Nanobody replacements at a loop and strand site on Replication factor A protein 3

A loop methionine, followed in the chain by a proline and a phenylalanine, marks this site on Replication factor A protein 3 from Glomeraceae. Nearby aspartates add negative charge to that hydrophobic stretch. The binder is a 114-residue nanobody. All structures and changes in binding are computational predictions, not measurements.

Target sequence: MNNKTEPSSPRINFSLLSKYRGQTVRCIGRVLNTTKTDATLETCDRGQVTVHLEPDTTLMPFSNVEVVGRVTTELGIKVYVTYDINDDFDFDFYNSLVKLSQNYPNLFS

Starting nanobody: DVQLQESGGGLVQAGGSLRLSCAASGSLLGYKYTGWWRQAPGKEREFVARIKSDGTAVLADSVKGRFTISIDSAENTLALQMNRLKPEDTAVYYCFARNGKQYWGQGTQVTVSS

Residues are numbered sequentially along each chain, not by an antibody scheme. Each design is made from the current lead, initially the starting nanobody, and compared with it.

1. V58T alters a CDR2 valine that rests against target F62. The modelled interface improves, and this design becomes the current lead. Threonine keeps the same contact with a similar shape. Its hydroxyl may suit a partly exposed position, but no new contact explains the gain.

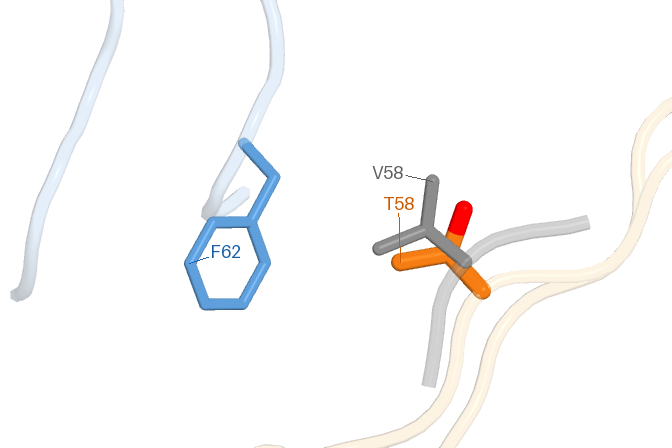
V58T beside target F62, with the old side chain gray, the new one orange and target residues blue. Only one of the repeated predictions is pictured each time, with dashes for its possible hydrogen bonds; the discussion ignores those that don't recur across predictions.

2. R98K replaces a CDR3 arginine that forms a salt bridge with target D84, touches M60 and hydrogen-bonds to the target's T58 backbone. Predicted affinity decreases, so arginine stays. The lysine variant cannot be placed reliably on the target. Positive charge alone seems insufficient, perhaps because arginine reaches farther and donates hydrogen bonds in more directions.

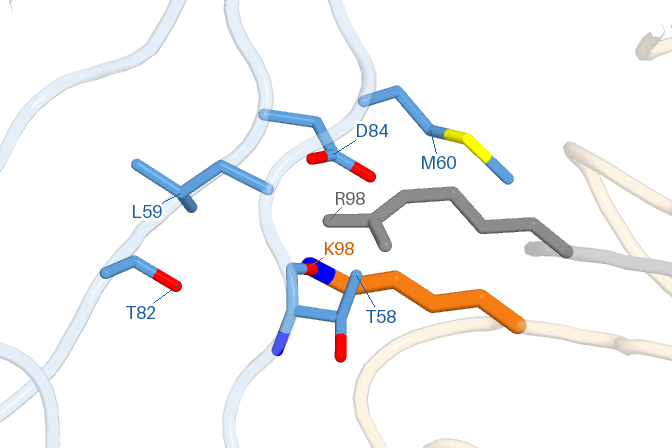
R98K with target T58, L59, M60, T82 and D84.

3. T58R returns to the CDR2 position that contacts target F62. The modelled interaction gets weaker, and threonine is retained. Arginine still meets F62 but lies near target R30, while binder R50 loses its hydrogen bond to the F62 backbone. Repulsion between like charges is a plausible cause.

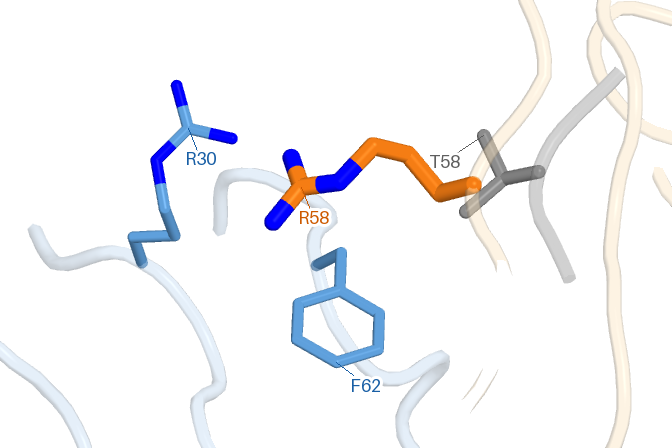
T58R with target R30 and F62.

4. Y33N changes a CDR1 tyrosine that lies against target M60 and hydrogen-bonds to D87. Predicted affinity increases greatly, making this the current lead. Asparagine keeps the M60 contact and bonds to target S63 and D84 instead, while binder K32 settles against target D84, I85 and N86. The smaller side chain probably lets CDR1 sit closer. This appears to outweigh losses elsewhere, including the salt bridge from binder K52 to D87 and the bond from binder R98 to the target's T58 backbone.

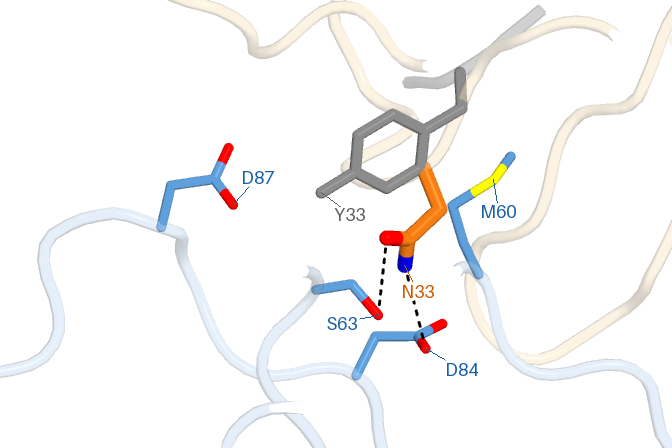
Y33N with target M60, S63, D84 and D87.

5. R50Y exchanges a CDR2 arginine that touches target M60 and S63, hydrogen-bonds to the F62 backbone and forms a salt bridge with D87. The modelled interface deteriorates sharply, and the replacement is dropped. No dependable binding arrangement emerges. A rigid, neutral ring probably cannot serve both the backbone and the acidic side chain as arginine does.

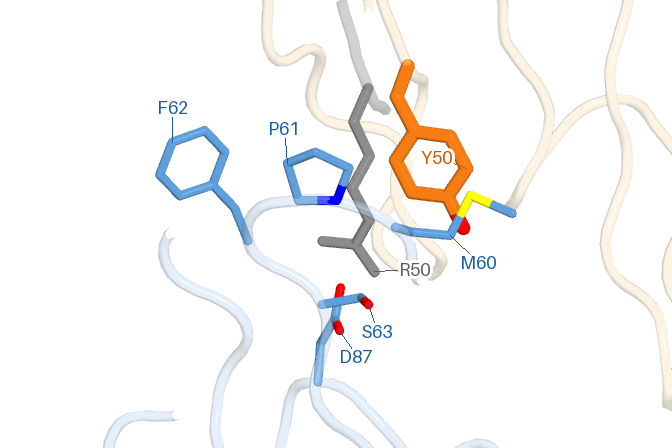
R50Y with target M60, P61, F62, S63 and D87.

6. R50W puts tryptophan in place of the same arginine, which links target F62 and D87. It is computed to be unfavorable, so R50 remains. Tryptophan preserves the M60 and S63 contacts and bonds to the target's P61 backbone, but the salt bridge is gone. Binder S53 gains a hydrogen bond to D87, while binder D54 approaches that like charge and K32 leaves target D84 through N86. Both aromatic results suggest that this position needs arginine's charge and reach.

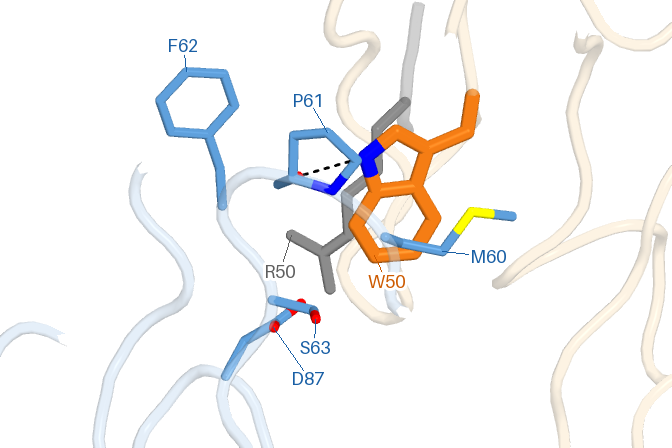
R50W with target M60, P61, F62, S63 and D87.

7. S53N modifies a CDR2 serine that only grazes target D87. Predicted affinity is essentially unchanged, and the current lead stands. Asparagine makes no lasting contact, and binder E44 slips off target K36. Neither contact seems to contribute much in this setting.

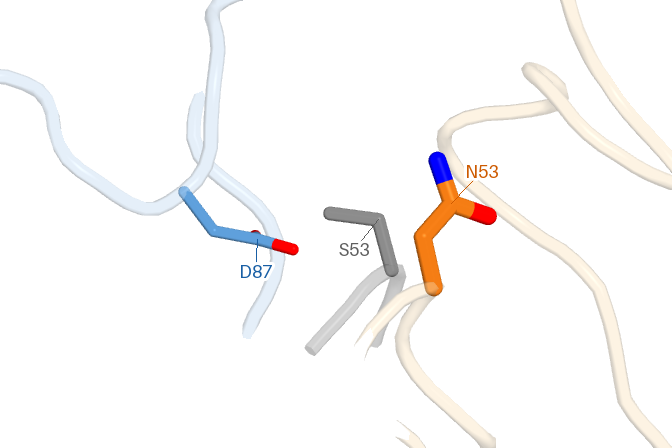
S53N near target D87.

8. Q102H replaces a CDR3 glutamine that lies along target T57 and T58 and hydrogen-bonds to the backbone at D56 and T58. The modelled interaction weakens, and glutamine is kept. Histidine holds most of these contacts but loses the T58 backbone bond, and binder K32 separates from target D84 through N86. The ring may be unable to match the geometry of the flexible amide.

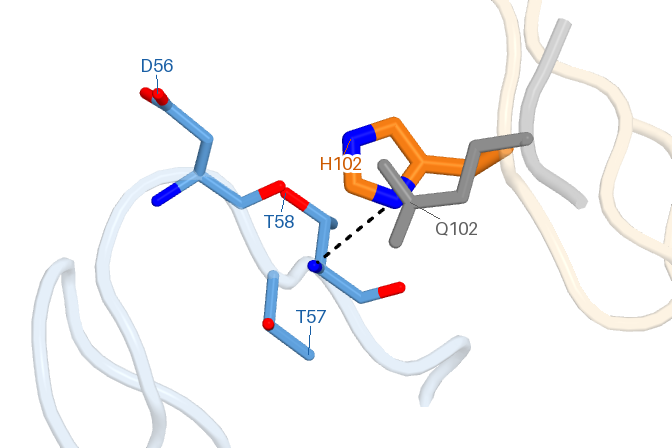
Q102H with target D56, T57 and T58.

9. S53T adds a methyl group to the CDR2 serine at the fringe of target D87. The modelled interface holds about level, and serine stays. Threonine has no persistent contact with the target, again suggesting that this side chain matters little here.

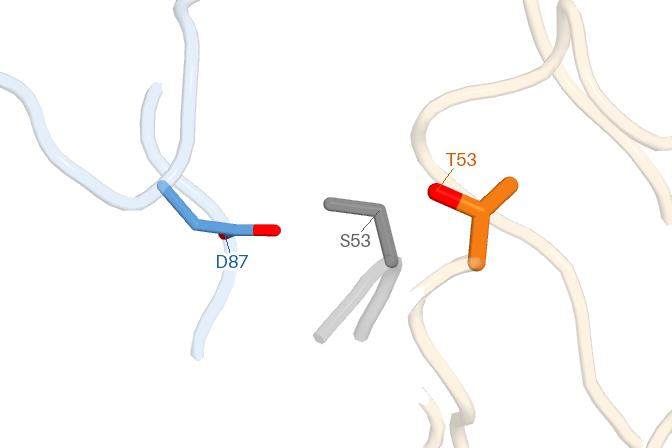
S53T near target D87.

10. Q102N shortens the glutamine that bonds to the target backbone at D56 and T58. Predicted affinity falls, leaving the current lead in place. Asparagine keeps the D56 bond, but it now bonds to the side chain of target T58 and no longer touches T57. The shorter amide probably cannot span this stretch of backbone.

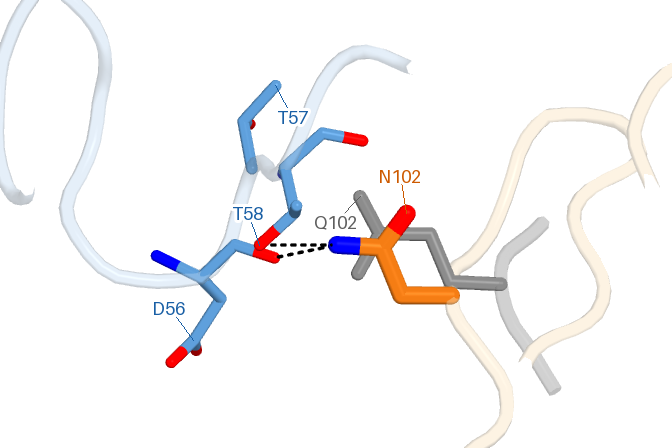
Q102N with target D56, T57 and T58.

11. N33H alters the CDR1 asparagine that touches target M60 and hydrogen-bonds to S63 and D84. The replacement is computed to be unfavorable and is not carried forward. Histidine touches the same residues without the hydrogen bonds, and binder K32 loses target I85 and N86. As with the original tyrosine, a ring may be too bulky for a close CDR1 fit.

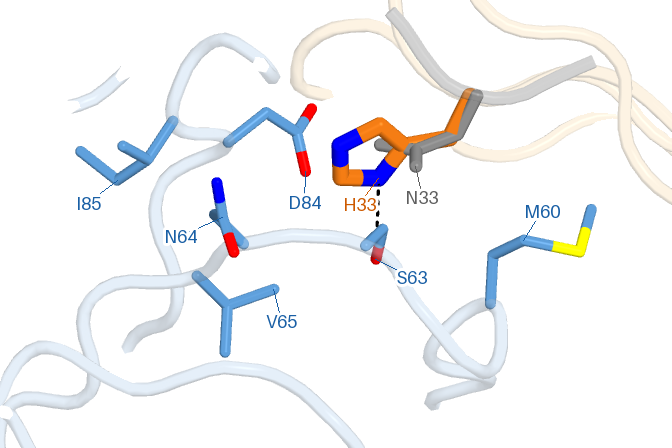
N33H with target M60, S63, N64, V65, D84 and I85.

12. Q102I substitutes a branched hydrocarbon for the glutamine bonded to the backbone of target D56 and T58. The modelled interaction gets much weaker, so Q102 stays. The complex has no trustworthy predicted geometry. Isoleucine's side chain cannot form hydrogen bonds, which may explain why it fares worse than histidine or asparagine.

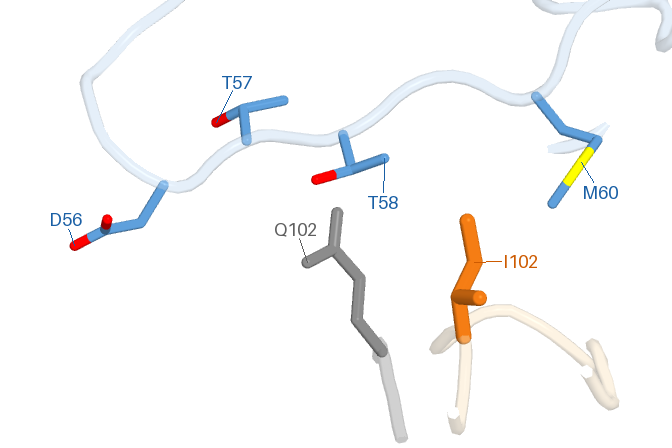
Q102I with target D56, T57, T58 and M60.

13. F96R changes a phenylalanine at the base of CDR3 that sits against target T58 and M60. Predicted affinity decreases steeply, and phenylalanine is retained. The nanobody's position on the target becomes uncertain. Placing a charge against the methionine, where a nonpolar ring had fitted, is probably costly.

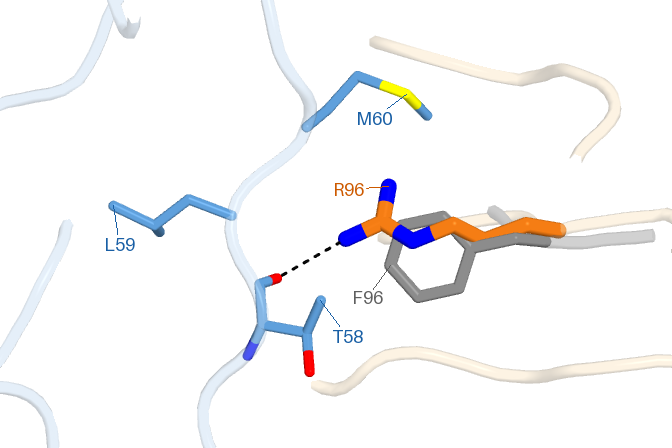
F96R with target T58, L59 and M60.

14. R98L replaces the CDR3 arginine, which now hydrogen-bonds to target T82 and lies against D84 in a salt bridge. The modelled interface deteriorates severely, and R98 is kept. As with lysine, no reliable placement results. Leucine offers neither charge nor hydrogen bonding, consistent with its larger penalty.

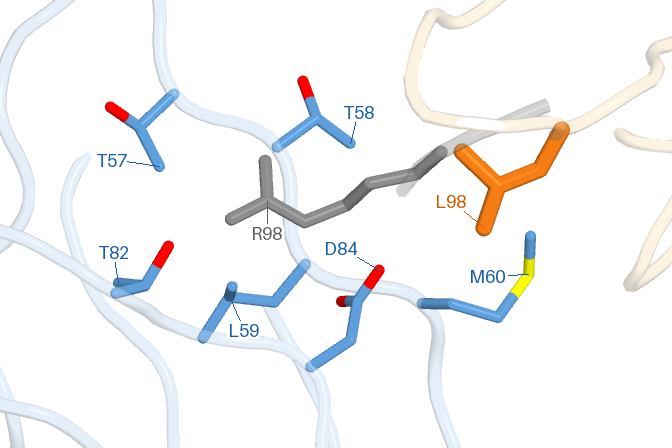
R98L with target T57, T58, L59, M60, T82 and D84.

15. K52G removes a CDR2 side chain that touches target D87 but no longer forms a salt bridge with it. The modelled interaction gets stronger, and this design becomes the current lead. Glycine itself makes little contact, but binder S53 now hydrogen-bonds with D87, using backbone groups on both sides. Extra room or flexibility probably lets CDR2 approach. The gain comes even though binder N33 loses its bond to target D84 and binder D54 moves near the like charge of D87.

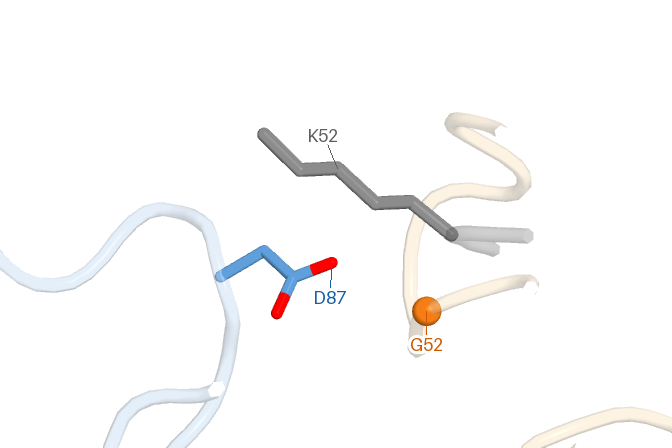
K52G near target D87.

16. D54N neutralizes the CDR2 aspartate that lies against the similarly charged target D87. Predicted affinity stays about the same, so the replacement is not adopted. Asparagine keeps the contact without the charge pairing. Any repulsion was probably mild, perhaps screened by solvent.

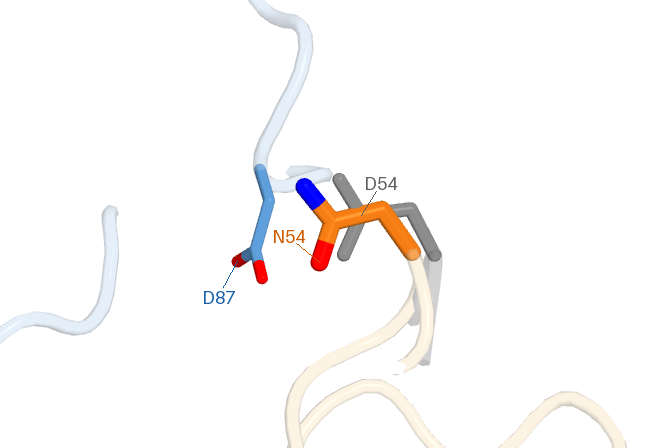
D54N beside target D87.

The best design overall is Y33N+K52G+V58T. Its predicted affinity is far higher than that of the starting nanobody, and its interface is modelled with confidence.

Final nanobody: DVQLQESGGGLVQAGGSLRLSCAASGSLLGYKNTGWWRQAPGKEREFVARIGSDGTATLADSVKGRFTISIDSAENTLALQMNRLKPEDTAVYYCFARNGKQYWGQGTQVTVSS

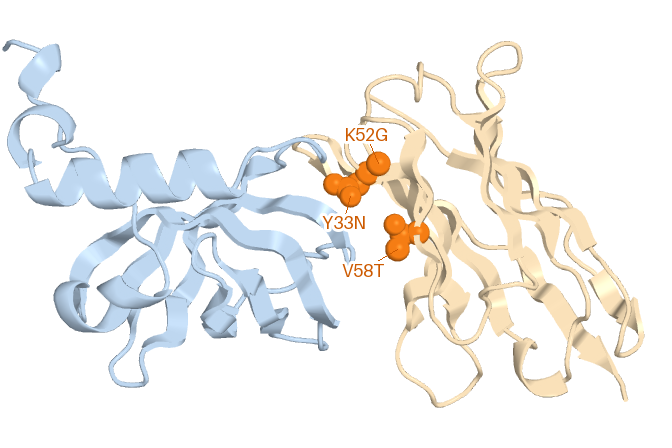
The final complex, with the target pale blue, the binder pale orange and side chains that differ from the start as orange spheres.

The predictions favor a binder that covers target M60, P61 and F62 with nonpolar surface and meets the surrounding polar groups precisely. Binder F96 supplies an aromatic ring against M60, alongside framework W37 and F47, which are not varied here. Arginine is preferred at binder 50, for target D87 and the F62 backbone, and at binder 98, for target D84 and T82. Glutamine at binder 102 has the length and hydrogen bonding to follow the target backbone from D56 to T58.

Around these anchors, the predictions favor small residues: asparagine at binder 33, glycine at 52 and threonine at 58. Positions 53 and 54 tolerate the conservative changes tried. The computed results argue against rings at binder 33 or 50, lysine or leucine at 98, shorter or nonpolar side chains at 102, a charge at 96 and positive charge near target R30.